A tryptophan is the only aromatic residue on the patch considered here, lying among lysines, acidic residues and aliphatic side chains on a mostly helical surface. The target is a DUF7674 domain-containing protein from Cytophagales, possibly just one domain of it, and the binder is a nanobody. All structures and binding effects below are predictions; none comes from measurement.

Target sequence: MDSKILKTLKEWLPDLIATDSTKSEYEHLKHLAEYCRYPFVKEDQAKAEQIFKIISLLYASGTLHDRNAIENEFLSVLAMDEAPSSLKMHLKAFPEKLKAAYLKTILEN

Starting nanobody: QVQLVESGGGLVQVGGSLRLSCVVSGSTIRGSIIGWYRQAPGKRREMVADILGPFITDYAGSVKGRFTISRDNAKKTSYLQMNNVKPEDTGVYYCRLLSGNDYWGQGTQVTVSS

In silico complex, binder last:
Amino acid sequence: MDSKILKTLKEWLPDLIATDSTKSEYEHLKHLAEYCRYPFVKEDQAKAEQIFKIISLLYASGTLHDRNAIENEFLSVLAMDEAPSSLKMHLKAFPEKLKAAYLKTILEN
Amino acid sequence: QVQLVESGGGLVQVGGSLRLSCVVSGSTIRGSIIGWYRQAPGKRREMVADILGPFITDYAGSVKGRFTISRDNAKKTSYLQMNNVKPEDTGVYYCRLLSGNDYWGQGTQVTVSS
């Protein structure tokens, strides 16, 4: 049975996540983060914001497990080795509730 | 030609209730995030509520427990139920449709009077 995160990603991002995928929610979060790294966030700002809002909604409505999965598999991957200008672009596109978690991630790396 | 039209704004007493509607034309709302934002005089536009699905919502802290966002995909409509309104809820309320594109309505005024 798919997790809340995985069900949501399959339903609302079918162009990026196949509905019949057998990969874990962790693998999909990682791949979404890799997809949203520079230069994608500049090239398709509305799509990037859509993805970030979906992640933020899952974060805000999620259990501790969901929040930890998003922090470890999405936020950490998104921030990894990014230039300061890229990190700033991510922060500008992020909903408020996700910004604090992302800033913490950036400072710990 | 996607258009978002808000309605239901007006004058409401402190502690009262008001329901805002946002009707979308020119597109389905399935697969889209719907949000309600507000702008008070002299302040920046701020998020009030977002909805992706019936159980995937978020609210600004100042309205949580008082406001409820909902959506009816068949009617291409979102609702913002505002209960126990306060003077700080006064402002212009905008709906937003976010998919691969970002669309905004023109807003509806809500004025909370004592």

Numbering runs sequentially along each chain and follows no antibody scheme. Every substitution is in the binder, and each candidate is built on and compared with the incumbent, the best design so far. The starting nanobody cannot be placed reliably on the target.

## Candidate 1: F55D

Introducing F55D greatly raises predicted affinity, and this candidate becomes the incumbent. The binder now docks, with the backbone of D55 in CDR2 hydrogen-bonding to target K4. An acid plausibly suits this lysine's neighbourhood better than a phenyl ring, though a backbone bond alone hardly explains the gain.

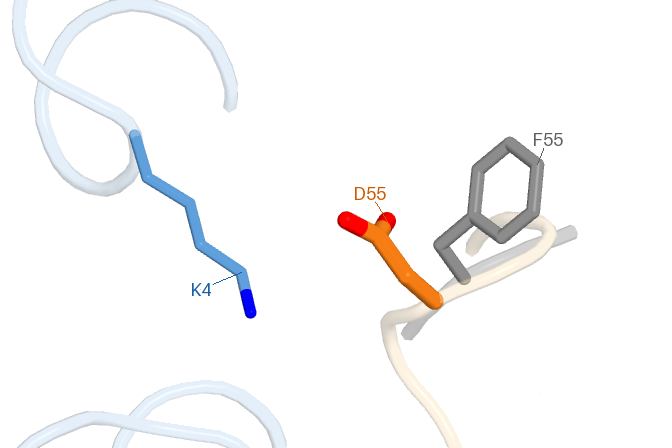
F55D beside target K4, with the old side chain gray, the new one orange and target residues blue. Each close-up shows one of several predicted models, with close polar atoms joined by dashes; the text counts only contacts that most of the models share.

## Candidate 2: S99G

In this model, S99G appears to leave binding about the same, so the incumbent stays. Serine and glycine at this CDR3 position both merely graze target A46 and Q50, suggesting that the hydroxyl contributes little. Binder D50 loses its packing against target K53 without evident cost.

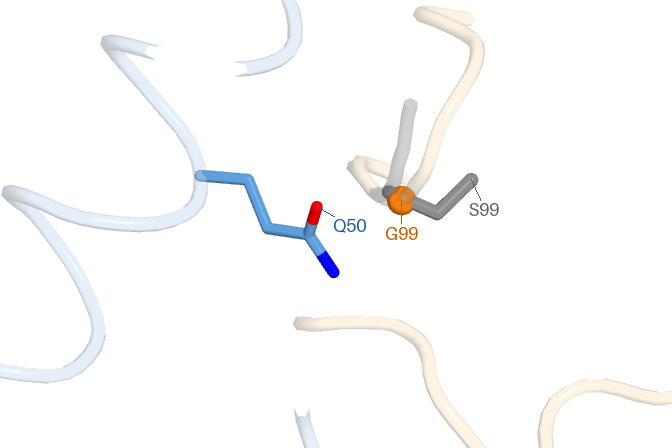
S99G with target Q50.

## Candidate 3: R30I, S32A, D58N

For variant R30I, S32A and D58N, predicted affinity is far lower than the incumbent's, with no reliable docking. In CDR1, R30 and S32 only brush target W12. Binder D58 in CDR2, however, rests against target A60 and K97 and forms a salt bridge with the lysine. Neutralising it is the likeliest cause, though it is not tested alone.

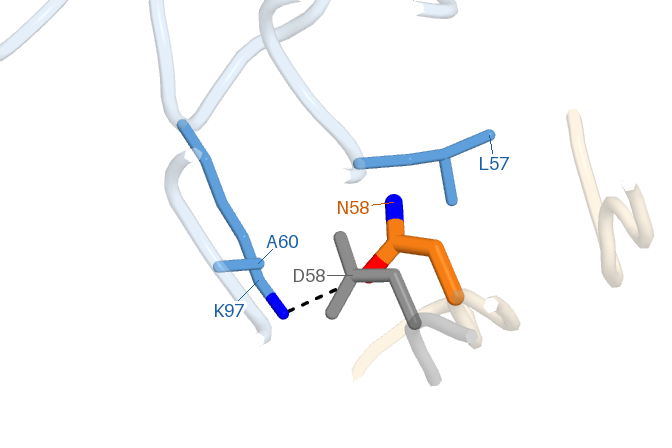
D58N with target L57, A60 and K97.

## Candidate 4: I29F, G31E, Y59R

If I29F, G31E and Y59R are tested together, they should come out level with the incumbent, which stays. Binder F29 loses a faint contact with target W12, while E31, like the glycine, skims target W12 and Q50. In CDR2, R59 loses the tyrosine's backbone hydrogen bond to target K97, which therefore seems dispensable.

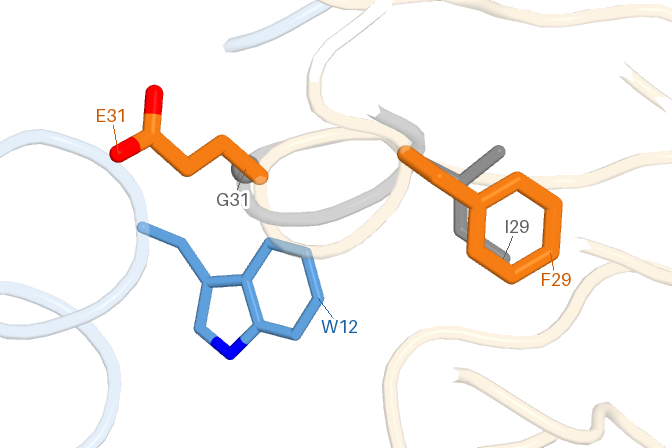
G31E and I29F with target W12.

## Candidate 5: G31T, I33V, G53N

What G31T, I33V and G53N do together is greatly boost predicted binding, and all are carried forward. In CDR1, T31 adds a light touch on target E11, while the shorter V33 keeps target K53 and I54 but releases Q50. Binder N53 in CDR2 newly grazes target W12, and binder L98 loses its packing against target K53. These modest shifts do not explain so large a gain.

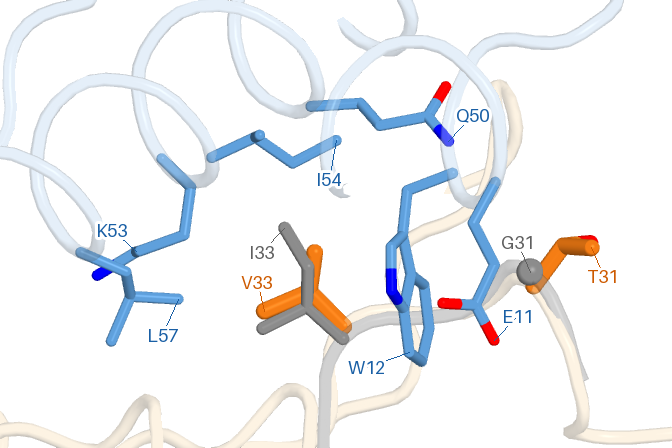
I33V and G31T with target E11, W12, Q50, K53, I54 and L57.

## Candidate 6: S32M, D50F, G100M

Introducing S32M, D50F and G100M sharply lowers predicted affinity, and the binder no longer settles in place. In the incumbent, D50 in CDR2 lies against target K53 and L57 and pairs with the lysine's charge, which phenylalanine cannot do. Methionine may also crowd CDR3, where the backbone of G100 hydrogen-bonds to target Q50. Binder S32 has only a marginal contact with target W12 to lose.

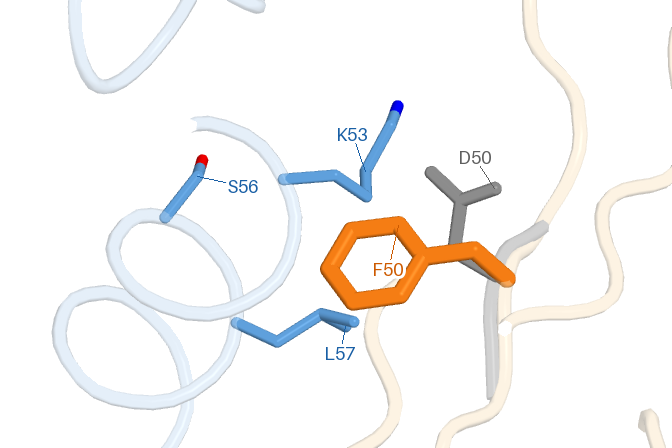
D50F laid onto the incumbent's pose, with target K53, S56 and L57.

## Candidate 7: I56L, Y59F, L98N

In this model, I56L, Y59F and L98N appear to leave the binder no better or worse, and none is kept. In CDR2, L56 retains target K4 and T8 and trades L57 for L58, while F59 brushes target K97 as tyrosine does. In CDR3, N98 keeps target Q50 and exchanges packing against E49 for a hydrogen bond to the backbone of A46, perhaps an even trade.

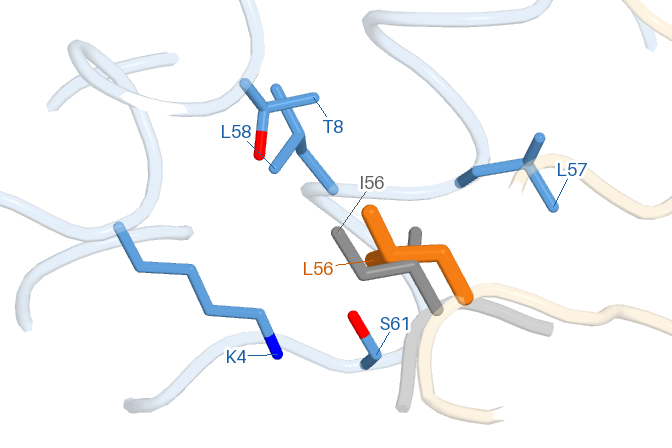
I56L with target K4, T8, L57, L58 and S61.

## Candidate 8: R30L, Y59D, D102L

Variant R30L, Y59D and D102L has lower predicted affinity than the incumbent. Binder L30 still grazes target W12, the backbone of D59 bonds to target K97, and L102 in CDR3 removes a negative charge near target E49. Those changes look harmless or helpful, but framework Y37 loses its hydrogen bond to target K53, which may outweigh them.

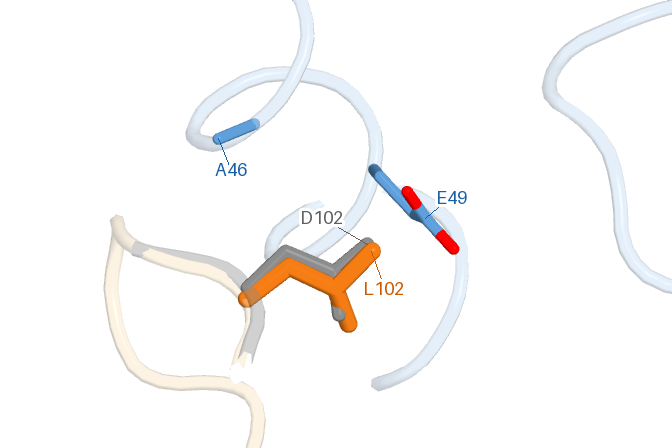
D102L with target A46 and E49.

## Candidate 9: T31V, L98I, G100L

If T31V, L98I and G100L are tested, they should fall far behind the incumbent, as the model finds no dependable docking. Valine removes the hydroxyl of binder T31, and isoleucine moves the branch of binder L98, which lies against target E49 and Q50. Leucine adds bulk where binder G100 bonds to target Q50. Crowding there would echo candidate 6, but neither isolates it.

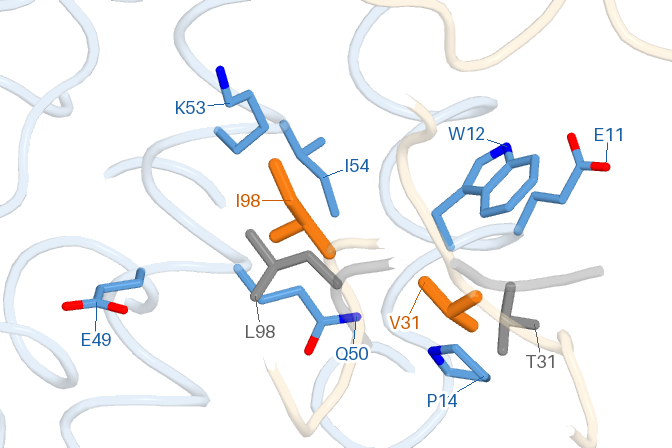
T31V and L98I with target E11, W12, P14, E49, Q50, K53 and I54.

## Candidate 10: T28D, I56L, G100S

What T28D, I56L and G100S do is boost predicted binding, giving a new incumbent. Position 28 in CDR1 makes no lasting contact before or after. Binder L56 leaves target K4 and T8 for the hydrophobic pair L57 and L58. Binder S100 gives up the backbone bond to target Q50 and lightly touches it along with D15, D44, A46 and K47.

Elsewhere, binder T31 gains packing against target P14, and binder L98 against target A46 and K53. Binder V33, D50 and D58 release target I54, L57 and A60 respectively. The binder seems to reseat slightly, and no single substitution can take the credit.

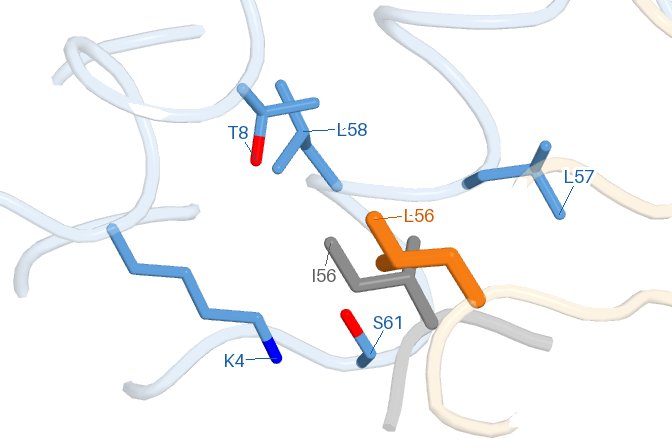
I56L with target K4, T8, L57, L58 and S61.

## Candidate 11: T31S, D50K, T57I

Introducing T31S, D50K and T57I greatly lowers predicted affinity and leaves the docking uncertain. Serine removes a methyl from binder T31, which rests on target P14, while binder T57 in CDR2 only skims target L57. The chief suspect is D50K, which puts a positive charge where aspartate pairs with target K53.

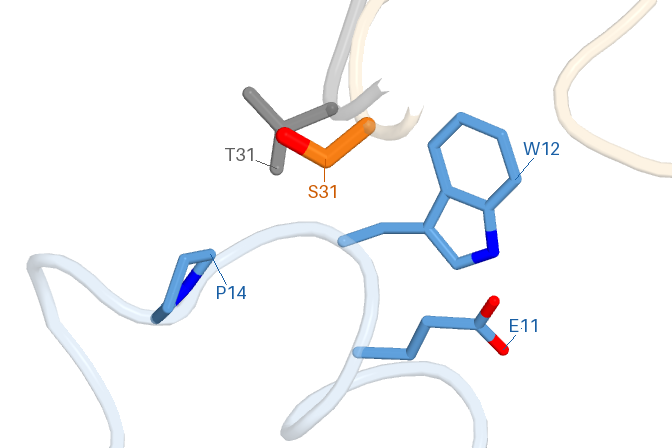
T31S laid onto the incumbent's pose, with target E11, W12 and P14.

## Candidate 12: D50G, L52T, L56I

In this model, D50G, L52T and L56I appear to leave the binder far worse, with no settled position. Glycine removes the salt bridge to target K53. Threonine shortens binder L52 and makes it polar where it meets hydrophobic target W12, I54 and L57. Reverting binder L56, against target L57 and L58, is probably milder, since earlier designs dock with isoleucine.

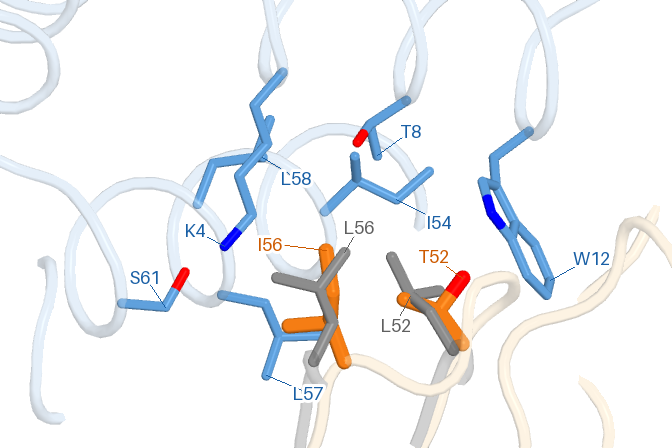
L56I and L52T laid onto the incumbent's pose, with target K4, T8, W12, I54, L57, L58 and S61.

## Candidate 13: S32N, R96M, S100F

For variant S32N, R96M and S100F, predicted affinity is far lower and no convincing complex forms. Binder S32 only brushes target W12. In CDR3, methionine removes the salt bridge from R96 to target E49, though also a repulsion with target K53. Phenylalanine puts a large ring at binder position 100, beside charged target D15, D44 and K47. Either CDR3 change could be responsible.

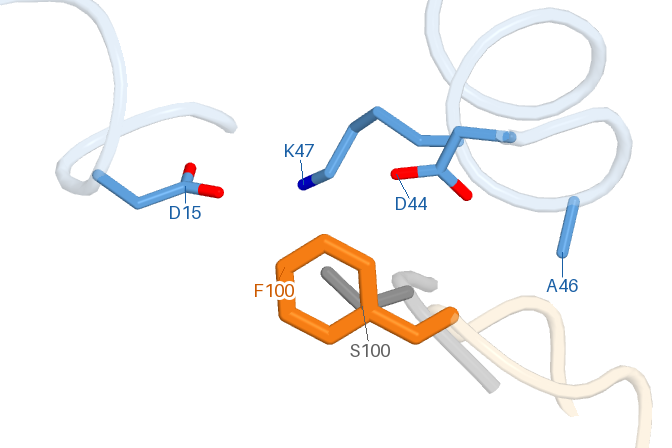
S100F laid onto the incumbent's pose, with target D15, D44, A46 and K47.

## Candidate 14: D102P

If D102P is tested, it should come out far behind the incumbent. Proline removes the repulsion with target E49 and settles against target A46, and binder L56 gains target K4. Yet binder T31, L56 and R71 lose packing against target P14, L57 and W12 respectively. As in candidate 8, replacing this aspartate accompanies losses elsewhere, suggesting that it helps hold CDR3 in a useful shape.

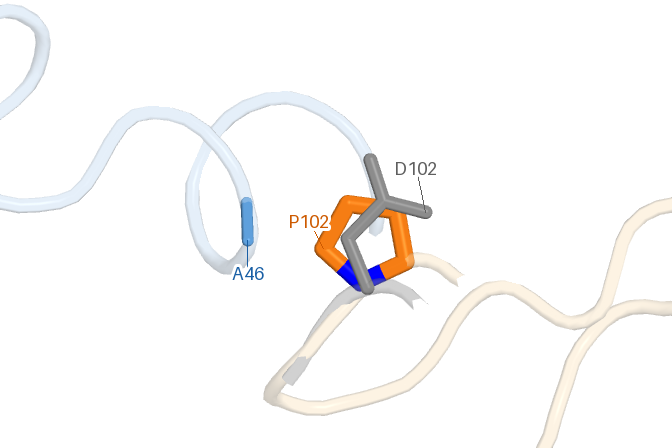
D102P with target A46.

## Candidate 15: R30H, L52I, N53T

What R30H, L52I and N53T do is leave predicted binding much as it is, so the incumbent stays. Binder H30 leans on target E11, and T53 makes firmer contact with target W12. Binder I52 holds target W12 and L57 but releases I54, which binder V33 picks up. The hydrophobic patch stays covered, which may explain the tie.

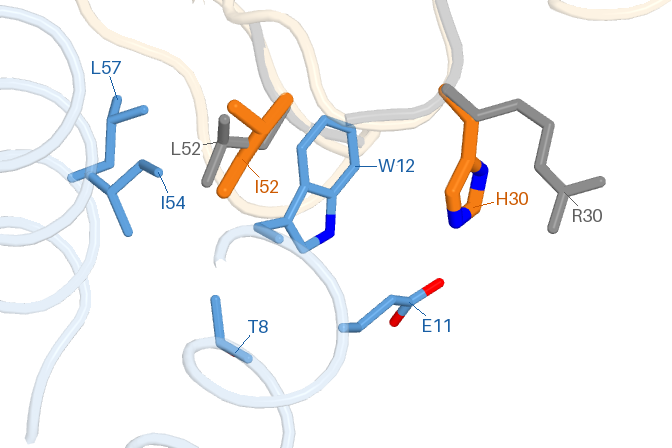
L52I and R30H with target T8, E11, W12, I54 and L57.

## Candidate 16: V33I, D58E, N101D

Introducing V33I, D58E and N101D lowers predicted affinity. Binder I33 adds target Q50 to its contact with K53, and position 101 in CDR3 grazes target A46 either way. Binder E58 keeps its charge but loses the salt bridge to target K97, only skimming that residue and its surroundings. The acid's length probably matters too.

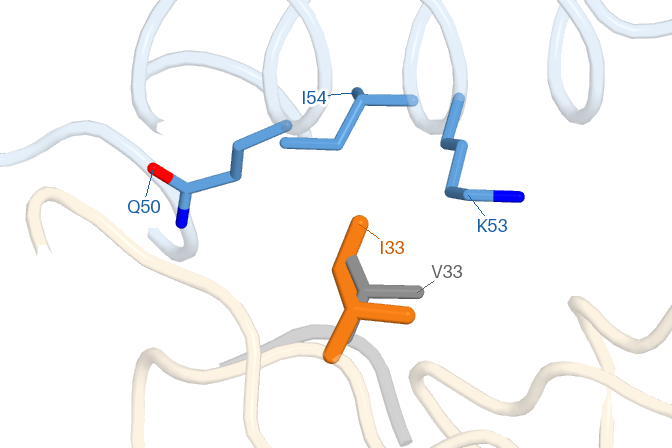
V33I with target Q50, K53 and I54.

## Candidate 17: T31R, N53L, S99N

In this model, T31R, N53L and S99N appear to leave binding far weaker. Binder R31 retains target P14 and the backbone bond to Q50, L53 presses against target W12, and N99 remains peripheral. Binder D55 even gains a salt bridge to target K4, which L56 also contacts. Binder L52 does lose target L57, but the contacts hardly account for so large a fall.

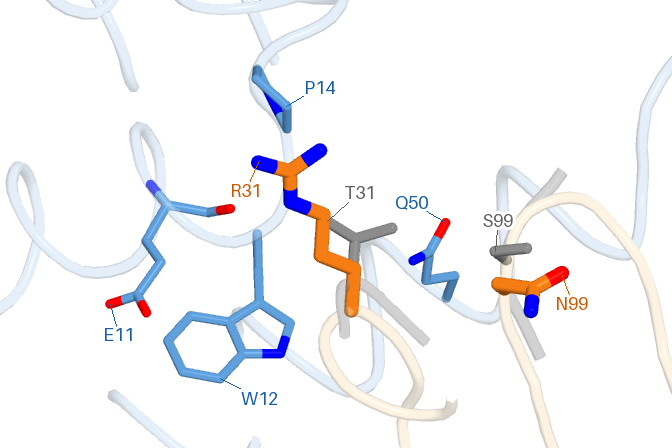
T31R and S99N with target E11, W12, P14 and Q50.

## Candidate 18: D50W

Variant D50W has far lower predicted affinity than the incumbent and no reliable placement. This substitution isolates the position: a bulky, neutral ring replaces the small acid paired with target K53. Because designs with glycine, lysine and phenylalanine here also lose their docking, the missing charge is a better common explanation than bulk.

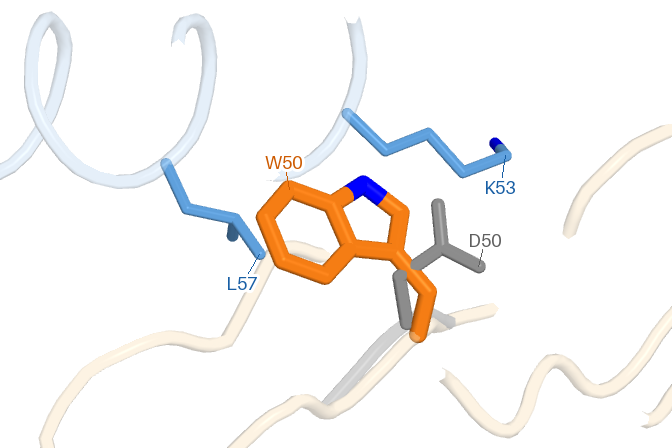
D50W laid onto the incumbent's pose, with target K53 and L57.

## Candidate 19: T31G

If T31G is tested, it should come out behind the incumbent. Glycine keeps the backbone bond to target Q50 but loses the packing against P14. Binder L52 also releases target L57, while L56 gains target K4. Threonine's side chain thus contributes, perhaps by steadying CDR1, though candidate 17 shows that contact with target P14 is not sufficient.

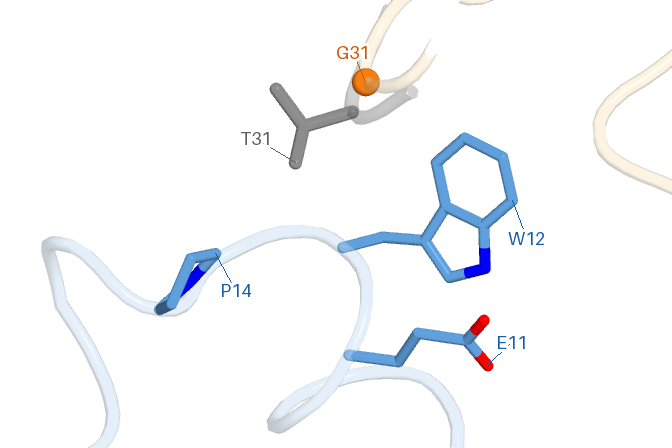
T31G with target E11, W12 and P14.

## The overall best design

Candidate 10 is the best overall and is predicted to bind far better than the start, with a confidently modelled interface. It carries T28D, G31T, I33V, G53N, F55D, I56L and G100S.

Final nanobody: QVQLVESGGGLVQVGGSLRLSCVVSGSDIRTSVIGWYRQAPGKRREMVADILNPDLTDYAGSVKGRFTISRDNAKKTSYLQMNNVKPEDTGVYYCRLLSSNDYWGQGTQVTVSS

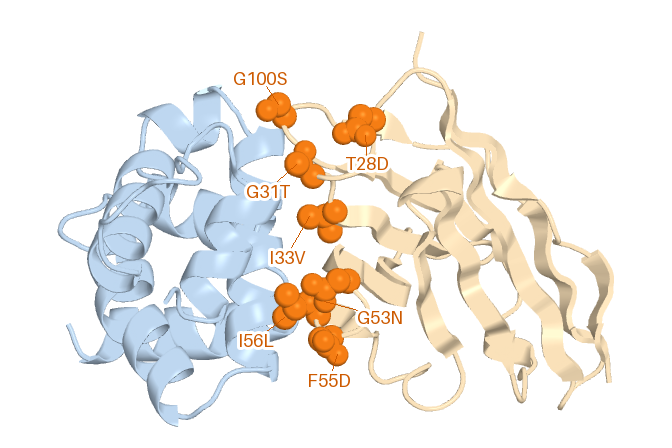
The final complex, with the target pale blue, the binder pale orange and side chains that differ from the start as orange spheres.

## What this target wants

The predictions favor complementary charges around a hydrophobic patch. Target K53 wants aspartate at binder position 50, supported by V33 and a hydrogen bond from framework Y37. Target K97 pairs with binder D58, and target E49 with binder R96, although neither pairing is tested alone.

Target W12, I54, L57 and L58 suit aliphatic side chains at binder positions 52 and 56, with framework R71 also against the tryptophan. Threonine is favored at binder position 31, beside target P14 and Q50, and binder L98 covers the helix from target A46 to K53. Aspartate is preferred to phenylalanine at binder position 55, near target K4.

The predictions argue against replacing binder D50, neutralising or lengthening D58, removing the charge of R96 or putting bulk at position 100, though the last three come only from combined substitutions. They also favor keeping binder D102 despite its nearness to target E49, and especially avoiding proline there.